# Substitutions in a minibinder against a TetR-type protein

The starting design is a helical minibinder of 94 residues that lies against its target, a bacterial HTH TetR-type domain-containing protein, mainly through its second helix.

Target sequence: MKETDLRVIKTKKALSSSLLQLLEQQLFQTITVNQICDNALVHRTTFYKHFYDKYDLLEYLFNQLTKDYFARDISDRLNHPFQTMSDTINNKEDLREIAEFQEEDAEFNKVLKNVCIKIMHNDIKNNRDRIDIDSDIPDNLIFYIYDSLIEGFIHWIKDEKIDWPGEDIDNIFHRLINIKIK

Starting binder: SDEDDEDIFSEEELEAFKAFLEERERELGKKIKEMKEDGADKSAIAEEAVRLMMYRGVLRYLAEEGVELTEALHERLDRLFDILEKRFRERAAQ

Structure prediction before any mutation:
């Protein structure tokens, strides 16, 4: 690893750790770039070298908190998308805690939803040749259904504090859509 | 012409179909609320929740600008929802 690459990684980690700490204490909509930088001991000009704004940093933080999802084998992720996502979220107590605290923050929840949607869409798009879907259903409709299922899953995990077995959701989803992984 | 009359729902027909689906979505929301209050099994709640989200996904698809509802697509959506209802009715009857 080049020394420059290591400095970039350390800076992004300091900024994302700062944002995570602030998310435990105040609503995302009230957090400022100045607060993030002050708490991270990073100059504001350095922040903008890496991120456009606090939303860009939040997306980076979510990707870091969910990176264990990508450590799972691609076959498991495609066969059990909701179980894999549920396991990833449940193993990250700080993600669960900030999601509960930020429940009322629409901007926070929109970024979280969009990250989960990107993860699921990219897994499908990058591996489409391995996925057999009922040919009677347009592909674009499937993406809208996936988006809605992701939204509902995130909503019900937070609001109900119910540990919904992702396997049950995957089984129901597969029965309804008849998806097969090769 | 003939193709327009047979193949594509009018905007009025599309809005009527969307209104029907919105009512089904609302009915499912009420059912899920009642199931939670009654302490129903998590699996049963999850099945209704998946069904609700499918209605929402279809409604969002149909709400996209430029999406046309053909008779063929409408028949497929009706079949999809009939299959969903039939499967869960058969399971509930056991």
């Amino acid at each position: 690893m080049k020394e420059t690459d290591l400095r970039v990684i350390k800076t992004k980690k300091a900024l994302s750790s700062s944002l995570l700490q602030l998310l435990e204490q105040q609503l995302f909509q009230t957090i400022t770039v100045n607060q993030i930088c002050d708490n991270a001991l990073v100059h504001r000009t350095t922040f903008y070298k890496h991120f456009y704004d606090k939303y860009d940093l939040l997306e980076y933080l979510f990707n870091q908190l969910t990176k264990d999802y990508f450590a799972r084998d691609i076959s498991d992720r495609l066969n059990h998308p909701f179980q894999t996502m549920s396991d990833t979220i449940n193993n990250k107590e700080d993600l669960r805690e900030i999601a509960e605290f930020q429940e009322e923050d629409a901007e926070f929840n929109k970024v979280l939803k969009n990250v989960c949607i990107k993860i699921m869409h990219n897994d499908i798009k990058n591996n489409r040749d391995r996925i057999d879907i009922d040919s009677d259903i347009p592909d674009n409709l499937i993406f809208y259904i996936y988006d809605s299922l992701i939204e509902g899953f995130i909503h019900w995990i937070k609001d109900e504090k119910i540990d919904w077995p992702g396997e049950d959701i995957d089984n129901i989803f597969h029965r309804l859509i008849n998806i097969k992984i090769k | 012409s003939d193709e327009d009359d047979e193949d594509i729902f009018s905007e009025e027909e599309l809005e009527a179909f969307k209104a029907f689906l919105e009512e089904r979505e609302r009915e499912l929301g009420k059912k899920i609320k009642e199931m939670k209050e009654d302490g129903a099994d998590k699996s049963a709640i999850a099945e209704e929740a998946v069904r609700l989200m499918m209605y929402r996904g279809v409604l969002r698809y149909l709400a996209e600008e430029g999406v046309e509802l053909t008779e063929a697509l409408h028949e497929r959506l009706d079949r999809l929802f009939d299959i969903l209802e039939k499967r869960f009715r058969e399971r509930a009857a056991q």

Below, residues numbered up to 94 are the binder's, and higher numbers are the target's. Val50, Met53 and Met54 cover a largely hydrophobic surface including Ile145, Leu149, Ile172 and Leu176, while Arg60, Tyr61 and Glu64 gather around Tyr144.

All structures and binding effects here are computed, with none measured in a laboratory. Each mutant is compared with its parent sequence, the best design up to that point.

## A72S and L84P

What do serine in helix 3 and proline in the following loop do? Predicted binding is stronger, and this mutant becomes the parent sequence. Position 84 leaves Leu176, which Arg51 now touches, and Arg87 and Arg91 lose their interactions with Arg175. Neither new residue contacts the target steadily, so the benefit may be indirect.

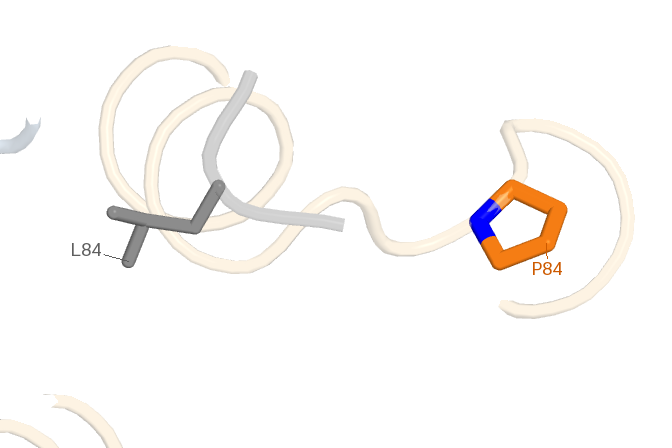
L84P, with the old binder overlaid on the new pose and no target residue near enough to draw; close-ups show old side chains gray, new ones orange and target residues blue. The close-ups each come from a single predicted structure, whose polar contacts are dashed; the text follows the consensus of the predictions, so the two can differ.

## K36R, K42Y and E64Y

How do arginine in helix 1 and two tyrosines in helix 2 fare? Predicted affinity falls sharply. Arg36 keeps the Glu160 salt bridge and Tyr42 adds contact with Trp164, but Tyr64 loses the hydrogen bond to Tyr144, one possible cause.

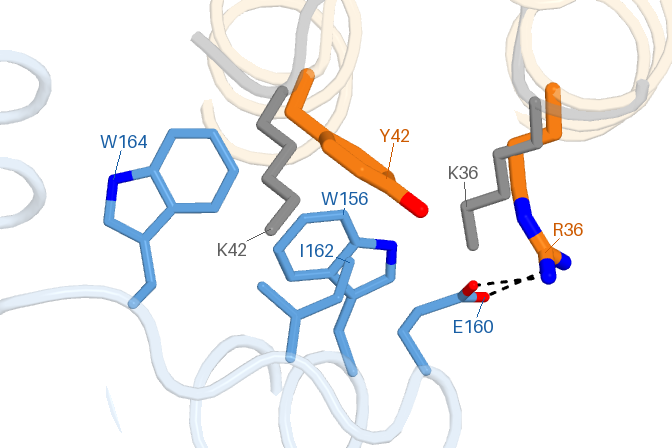
K42Y and K36R beside target Trp156, Glu160, Ile162 and Trp164.

## M53L and L80F

What if two hydrophobic side chains change shape? Predicted binding is weaker. Leu53 trades packing against Ser148 for Phe153, while Phe80 in helix 3 adds Ile137 and Ile145. Branched leucine may fit less well than flexible methionine.

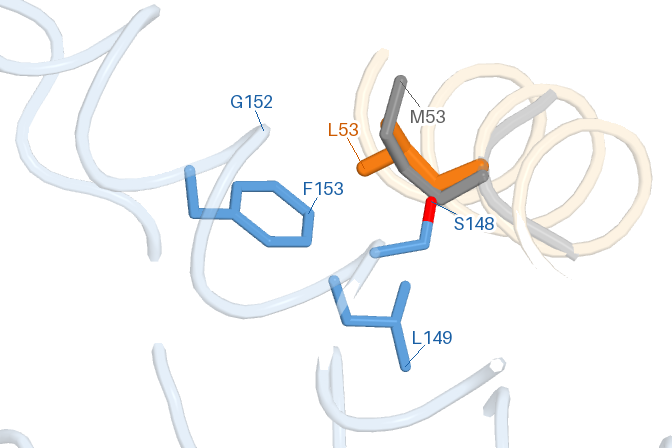
M53L with target Ser148, Leu149, Gly152 and Phe153.

## V50W and L80I

Do tryptophan at 50 and isoleucine at 80 suit the surface? Predicted affinity falls. Trp50 exchanges Phe173 for Trp164, Ile80 shifts from Ile177 to Leu176, and Glu47 loses its salt bridge to Arg175. The bulky ring may displace its neighbours.

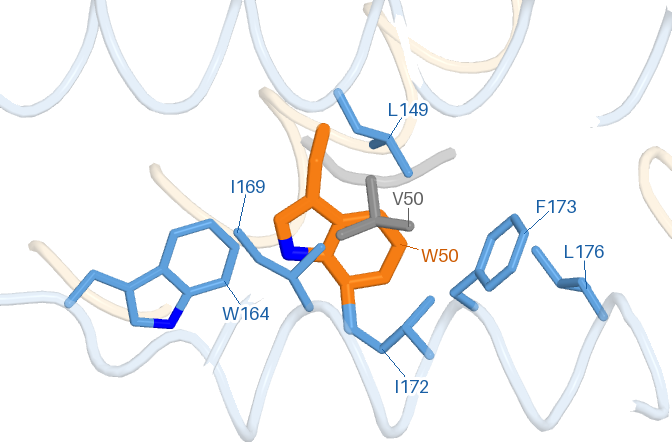
V50W among target Leu149, Trp164, Ile169, Ile172 and Phe173.

## S43E, A49F and M53Q

What comes of placing glutamate, phenylalanine and glutamine along helix 2? Predicted binding is about the same. Phe49 reaches beyond Trp156 to Gly152, Trp164 and Ile169, but Gln53 loses the backbone hydrogen bond to Ser148, and Glu43 approaches the similarly charged Asp168. These effects may cancel.

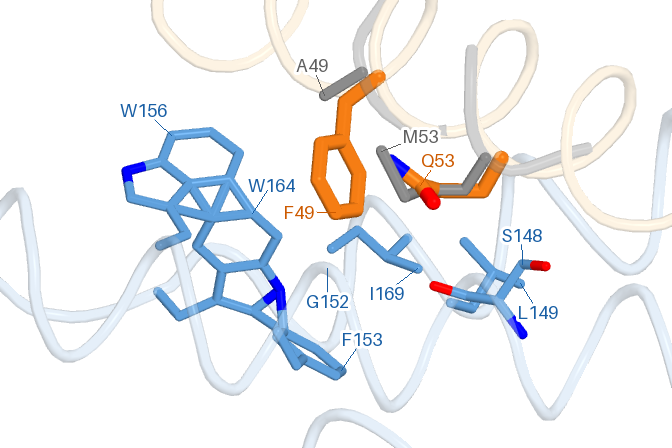
A49F and M53Q facing target Ser148, Leu149, Trp156 and Ile169.

## E64M and L73K

How does the design respond to methionine at 64 and lysine at 73? Predicted binding is much weaker. Lys73 still touches Pro138, and Met64 rests against Tyr144 without glutamate's hydrogen bond. Either that loss or the new charge beside Pro138 could be responsible.

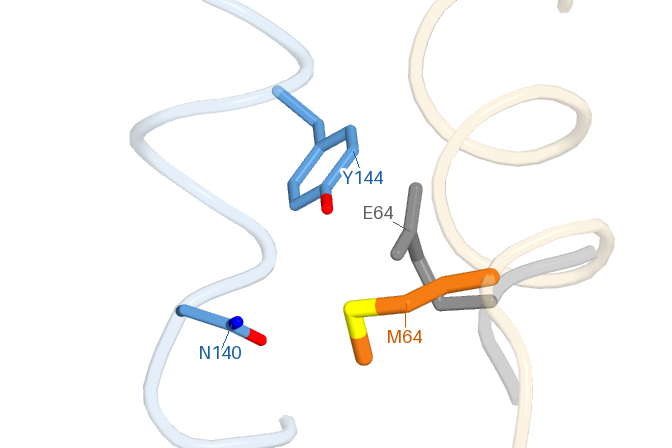
E64M near target Asn140 and Tyr144.

## I45L and L80F

What happens when Phe80 is paired with leucine at 45? Predicted affinity holds steady. Leu45 keeps the Trp156 contact, and Phe80 adds Ile137 to Ile177. The ring seems tolerated, pointing to M53L in the earlier decline.

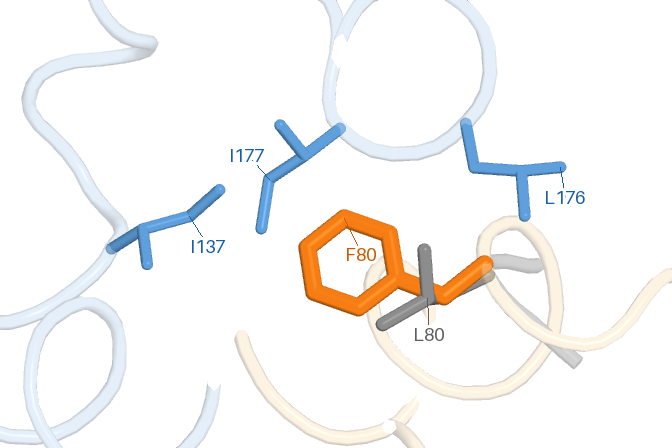
L80F beside target Ile137, Leu176 and Ile177.

## A46L and R79Y

Do leucine in helix 2 and tyrosine in helix 3 matter? Predicted binding hardly changes. Where alanine only grazes Ile172, Leu46 meets it along with Phe153, Pro165 and Asp168. Tyr79 gives up the Asp136 salt bridge, possibly offsetting that packing.

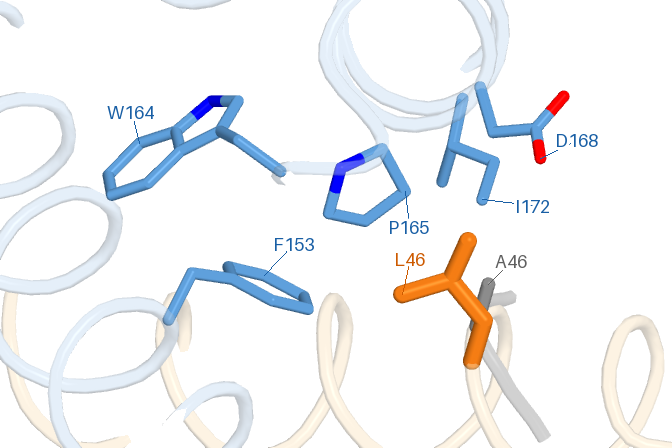
A46L with target Phe153, Pro165, Asp168 and Ile172.

## R51K, G57V and V58L

What follows from lysine at 51 and larger residues at 57 and 58? Predicted affinity drops steeply, and the binder cannot be placed reliably. In the parent sequence, Gly57 lies close to Leu141, Tyr144, Ile145 and Ser148. Valine may not fit there, though the new contacts are unknown.

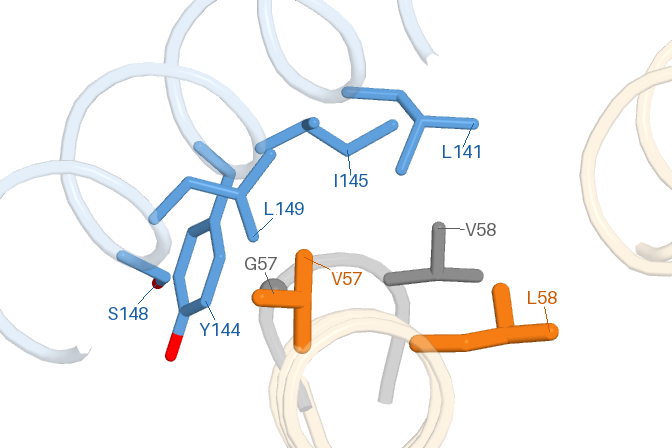
G57V and V58L with target Leu141, Tyr144, Ile145 and Ser148.

## A46K, E47K and R60Q

How does helix 2 take two lysines and a glutamine? Predicted binding weakens. Lys46 hydrogen-bonds to the Asp163 backbone and Gln60 stays against Tyr144, but Lys47 loses both Ile172 and the Arg175 salt bridge. Reversing that charge is a plausible cause.

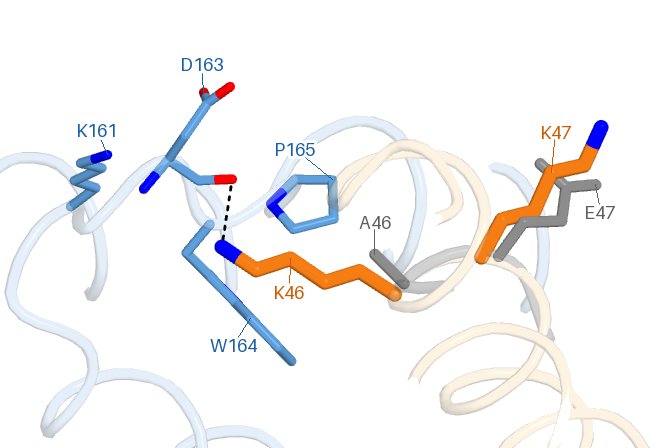
A46K and E47K near target Asp163 and Pro165, with the old binder overlaid on the new pose.

## I45V, M53P and E64D

What about two shorter side chains and a proline? The mutant has far lower predicted affinity. Val45 leaves Trp156, and Pro53 loses the backbone hydrogen bond to Ser148, although Asp64 still bonds to Tyr144. Proline may distort helix 2, but its effect is not isolated.

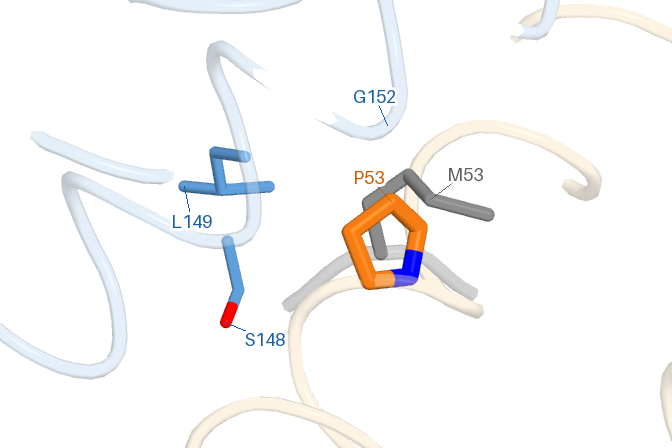
M53P opposite target Ser148, Leu149 and Gly152.

## K42V and R76L

What if two positive residues become hydrophobic? Predicted binding stays level. Val42 only brushes Ile162, and Leu76 keeps Ile137 while losing Asp136 and the Asp134 salt bridge. A new hydrogen bond from Glu65 to Tyr144 may compensate.

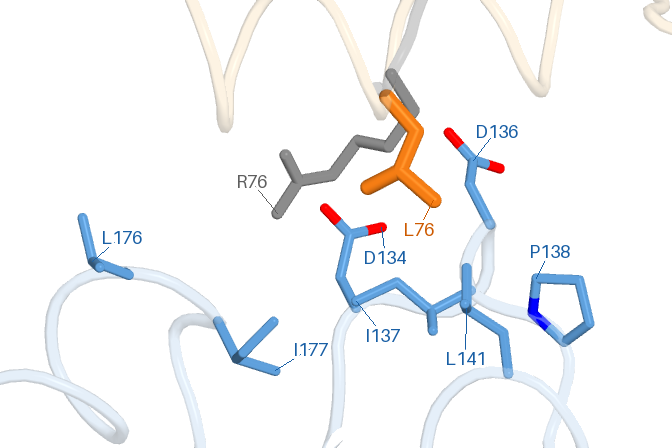
R76L beside target Asp134, Asp136 and Ile137.

## K42Q, A49F and M53Q

How do Phe49 and Gln53 fare alongside glutamine at 42? Predicted affinity rises, making this the new parent sequence. Phe49 adds Gly152 and Ile169 to its Trp156 contact, Gln53 lies against Ser148 and Leu149, and Gln42 moves from Ile162 to Asp163. Glu65 and Arg76 gain hydrogen bonds to Tyr144 and the Asp136 backbone, respectively.

The same pair is neutral with S43E, so the difference may come from Gln42, from avoiding repulsion at Asp168, or both.

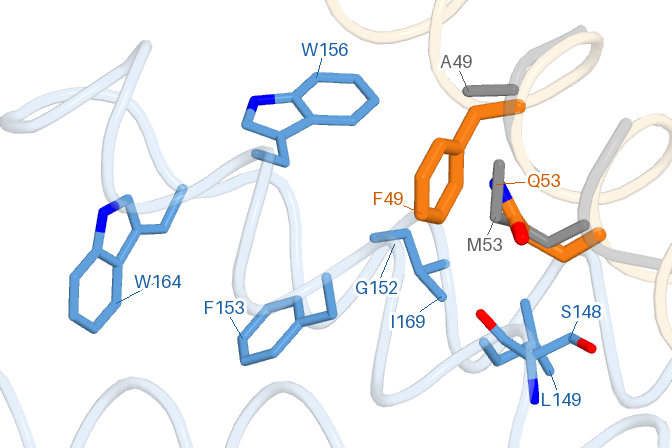
A49F and M53Q with target Ser148, Leu149, Gly152, Trp156 and Ile169.

## R79Q and L80I

What do glutamine and isoleucine change in helix 3? Predicted affinity is essentially unchanged. Gln79 loses the Asp136 salt bridge, and Ile80 only skims Ile137 and Ile177. As with R79Y, the bridge appears dispensable.

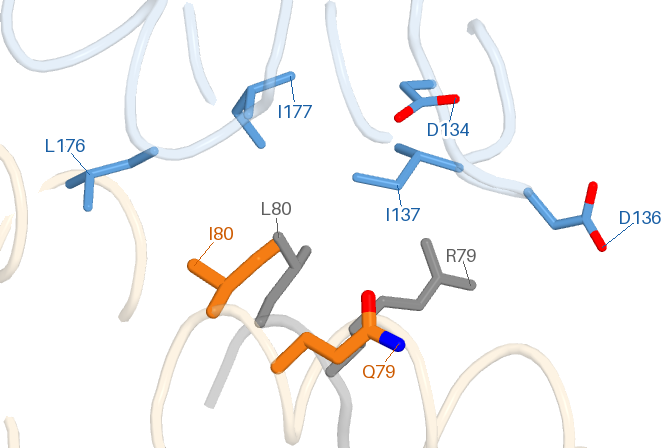
L80I and R79Q near target Asp136, Ile137 and Ile177.

## Q42K and G57L

What results from restoring Lys42 and putting leucine at 57? Predicted binding is far weaker, with no dependable model of the complex. In the parent sequence, Gly57 sits close enough for a backbone hydrogen bond to Ser148. Since earlier parents carry Lys42, crowding by Leu57 is the likelier cause.

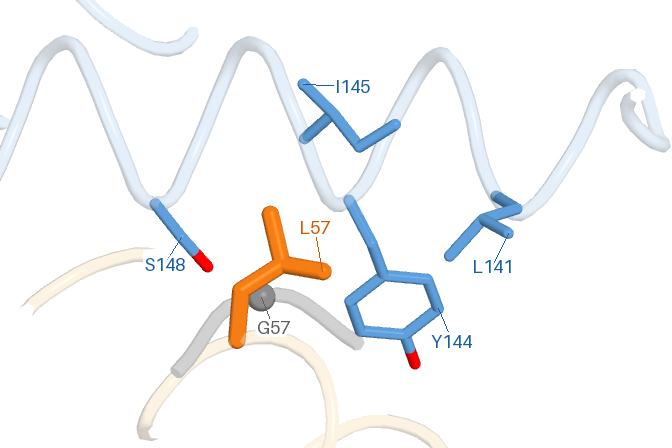
G57L with target Leu141, Tyr144, Ile145 and Ser148.

## F49L, Q53M and G57A

How do leucine, a restored methionine and alanine work together? Predicted affinity falls a long way. Leu49 trades Gly152 and Ile169 for Phe153. Ala57 presses against Tyr144 and Ile145 and loses its backbone hydrogen bond to Ser148, while Met53 regains one. Both the missing ring and the added methyl could contribute.

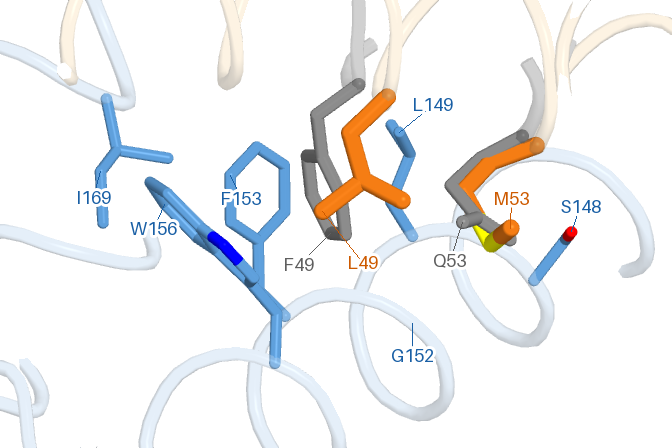
F49L and Q53M facing target Ser148, Phe153, Trp156 and Ile169.

## F49L, Q53K and L80N

And Leu49 with lysine at 53 and asparagine at 80? Predicted binding weakens greatly. Leu49 again loses Gly152 and Ile169, Lys53 brings charge against hydrophobic Leu149, and Asn80 swaps Ile177 contact for a hydrogen bond to Asp136. New polar bonds may not repay the lost packing.

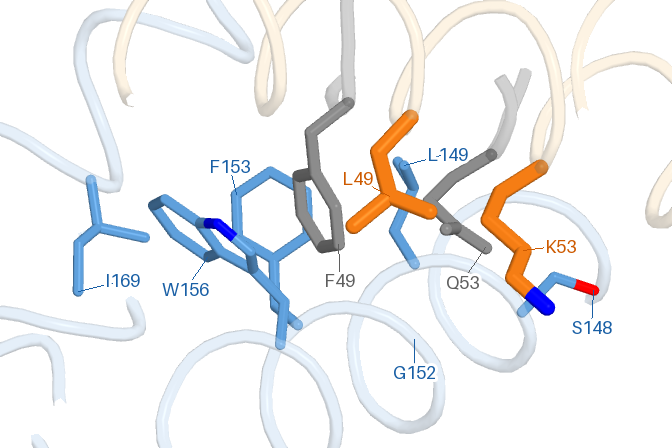
F49L and Q53K beside target Leu149, Gly152, Phe153 and Trp156.

## A46L and G57A

What if two small residues in helix 2 grow? Predicted affinity declines. Leu46 moves from Pro165 to Trp156, Asp168, Ile169 and Ile172, while Phe49 loses Ile169. Ala57 meets Tyr144 and Ile145 but keeps its Ser148 bond. The earlier tolerance of A46L points toward Ala57, though Leu46 may now compete with Phe49.

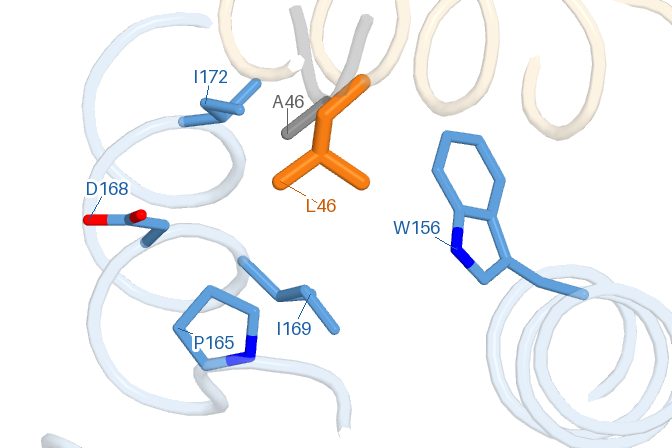
A46L among target Trp156, Pro165, Asp168, Ile169 and Ile172.

## K42Q, A49F, M53Q, A72S and L84P together

The best design carries these five substitutions. Its predicted binding is much stronger than the starting design's, and its interface is modelled with confidence.

Final binder: SDEDDEDIFSEEELEAFKAFLEERERELGKKIKEMKEDGADQSAIAEEFVRLQMYRGVLRYLAEEGVELTESLHERLDRLFDIPEKRFRERAAQ

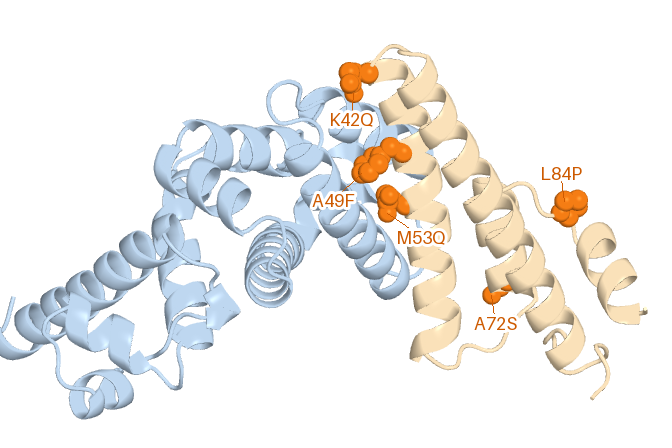
The final complex, with the target pale blue, the binder pale orange and side chains that differ from the start as orange spheres.

The predictions favor an interface carried by helix 2: aromatic Phe49 against Trp156 and Ile169, compact Val50 against Ile172 and Phe173, and flexible, uncharged glutamine or methionine at 53. They favor glycine at 57, where the helices approach closely. Glutamates at 47 and 64 supply polar partners for Arg175 and Tyr144. In helix 3, position 79 tolerates change, and position 80 accepts several hydrophobic shapes.

The predictions argue against any side chain at 57, tryptophan at 50, leucine at 49, leucine, proline or lysine at 53, charge reversal at 47, and replacing Glu64. Each of these warnings is inferred from mutants carrying several substitutions.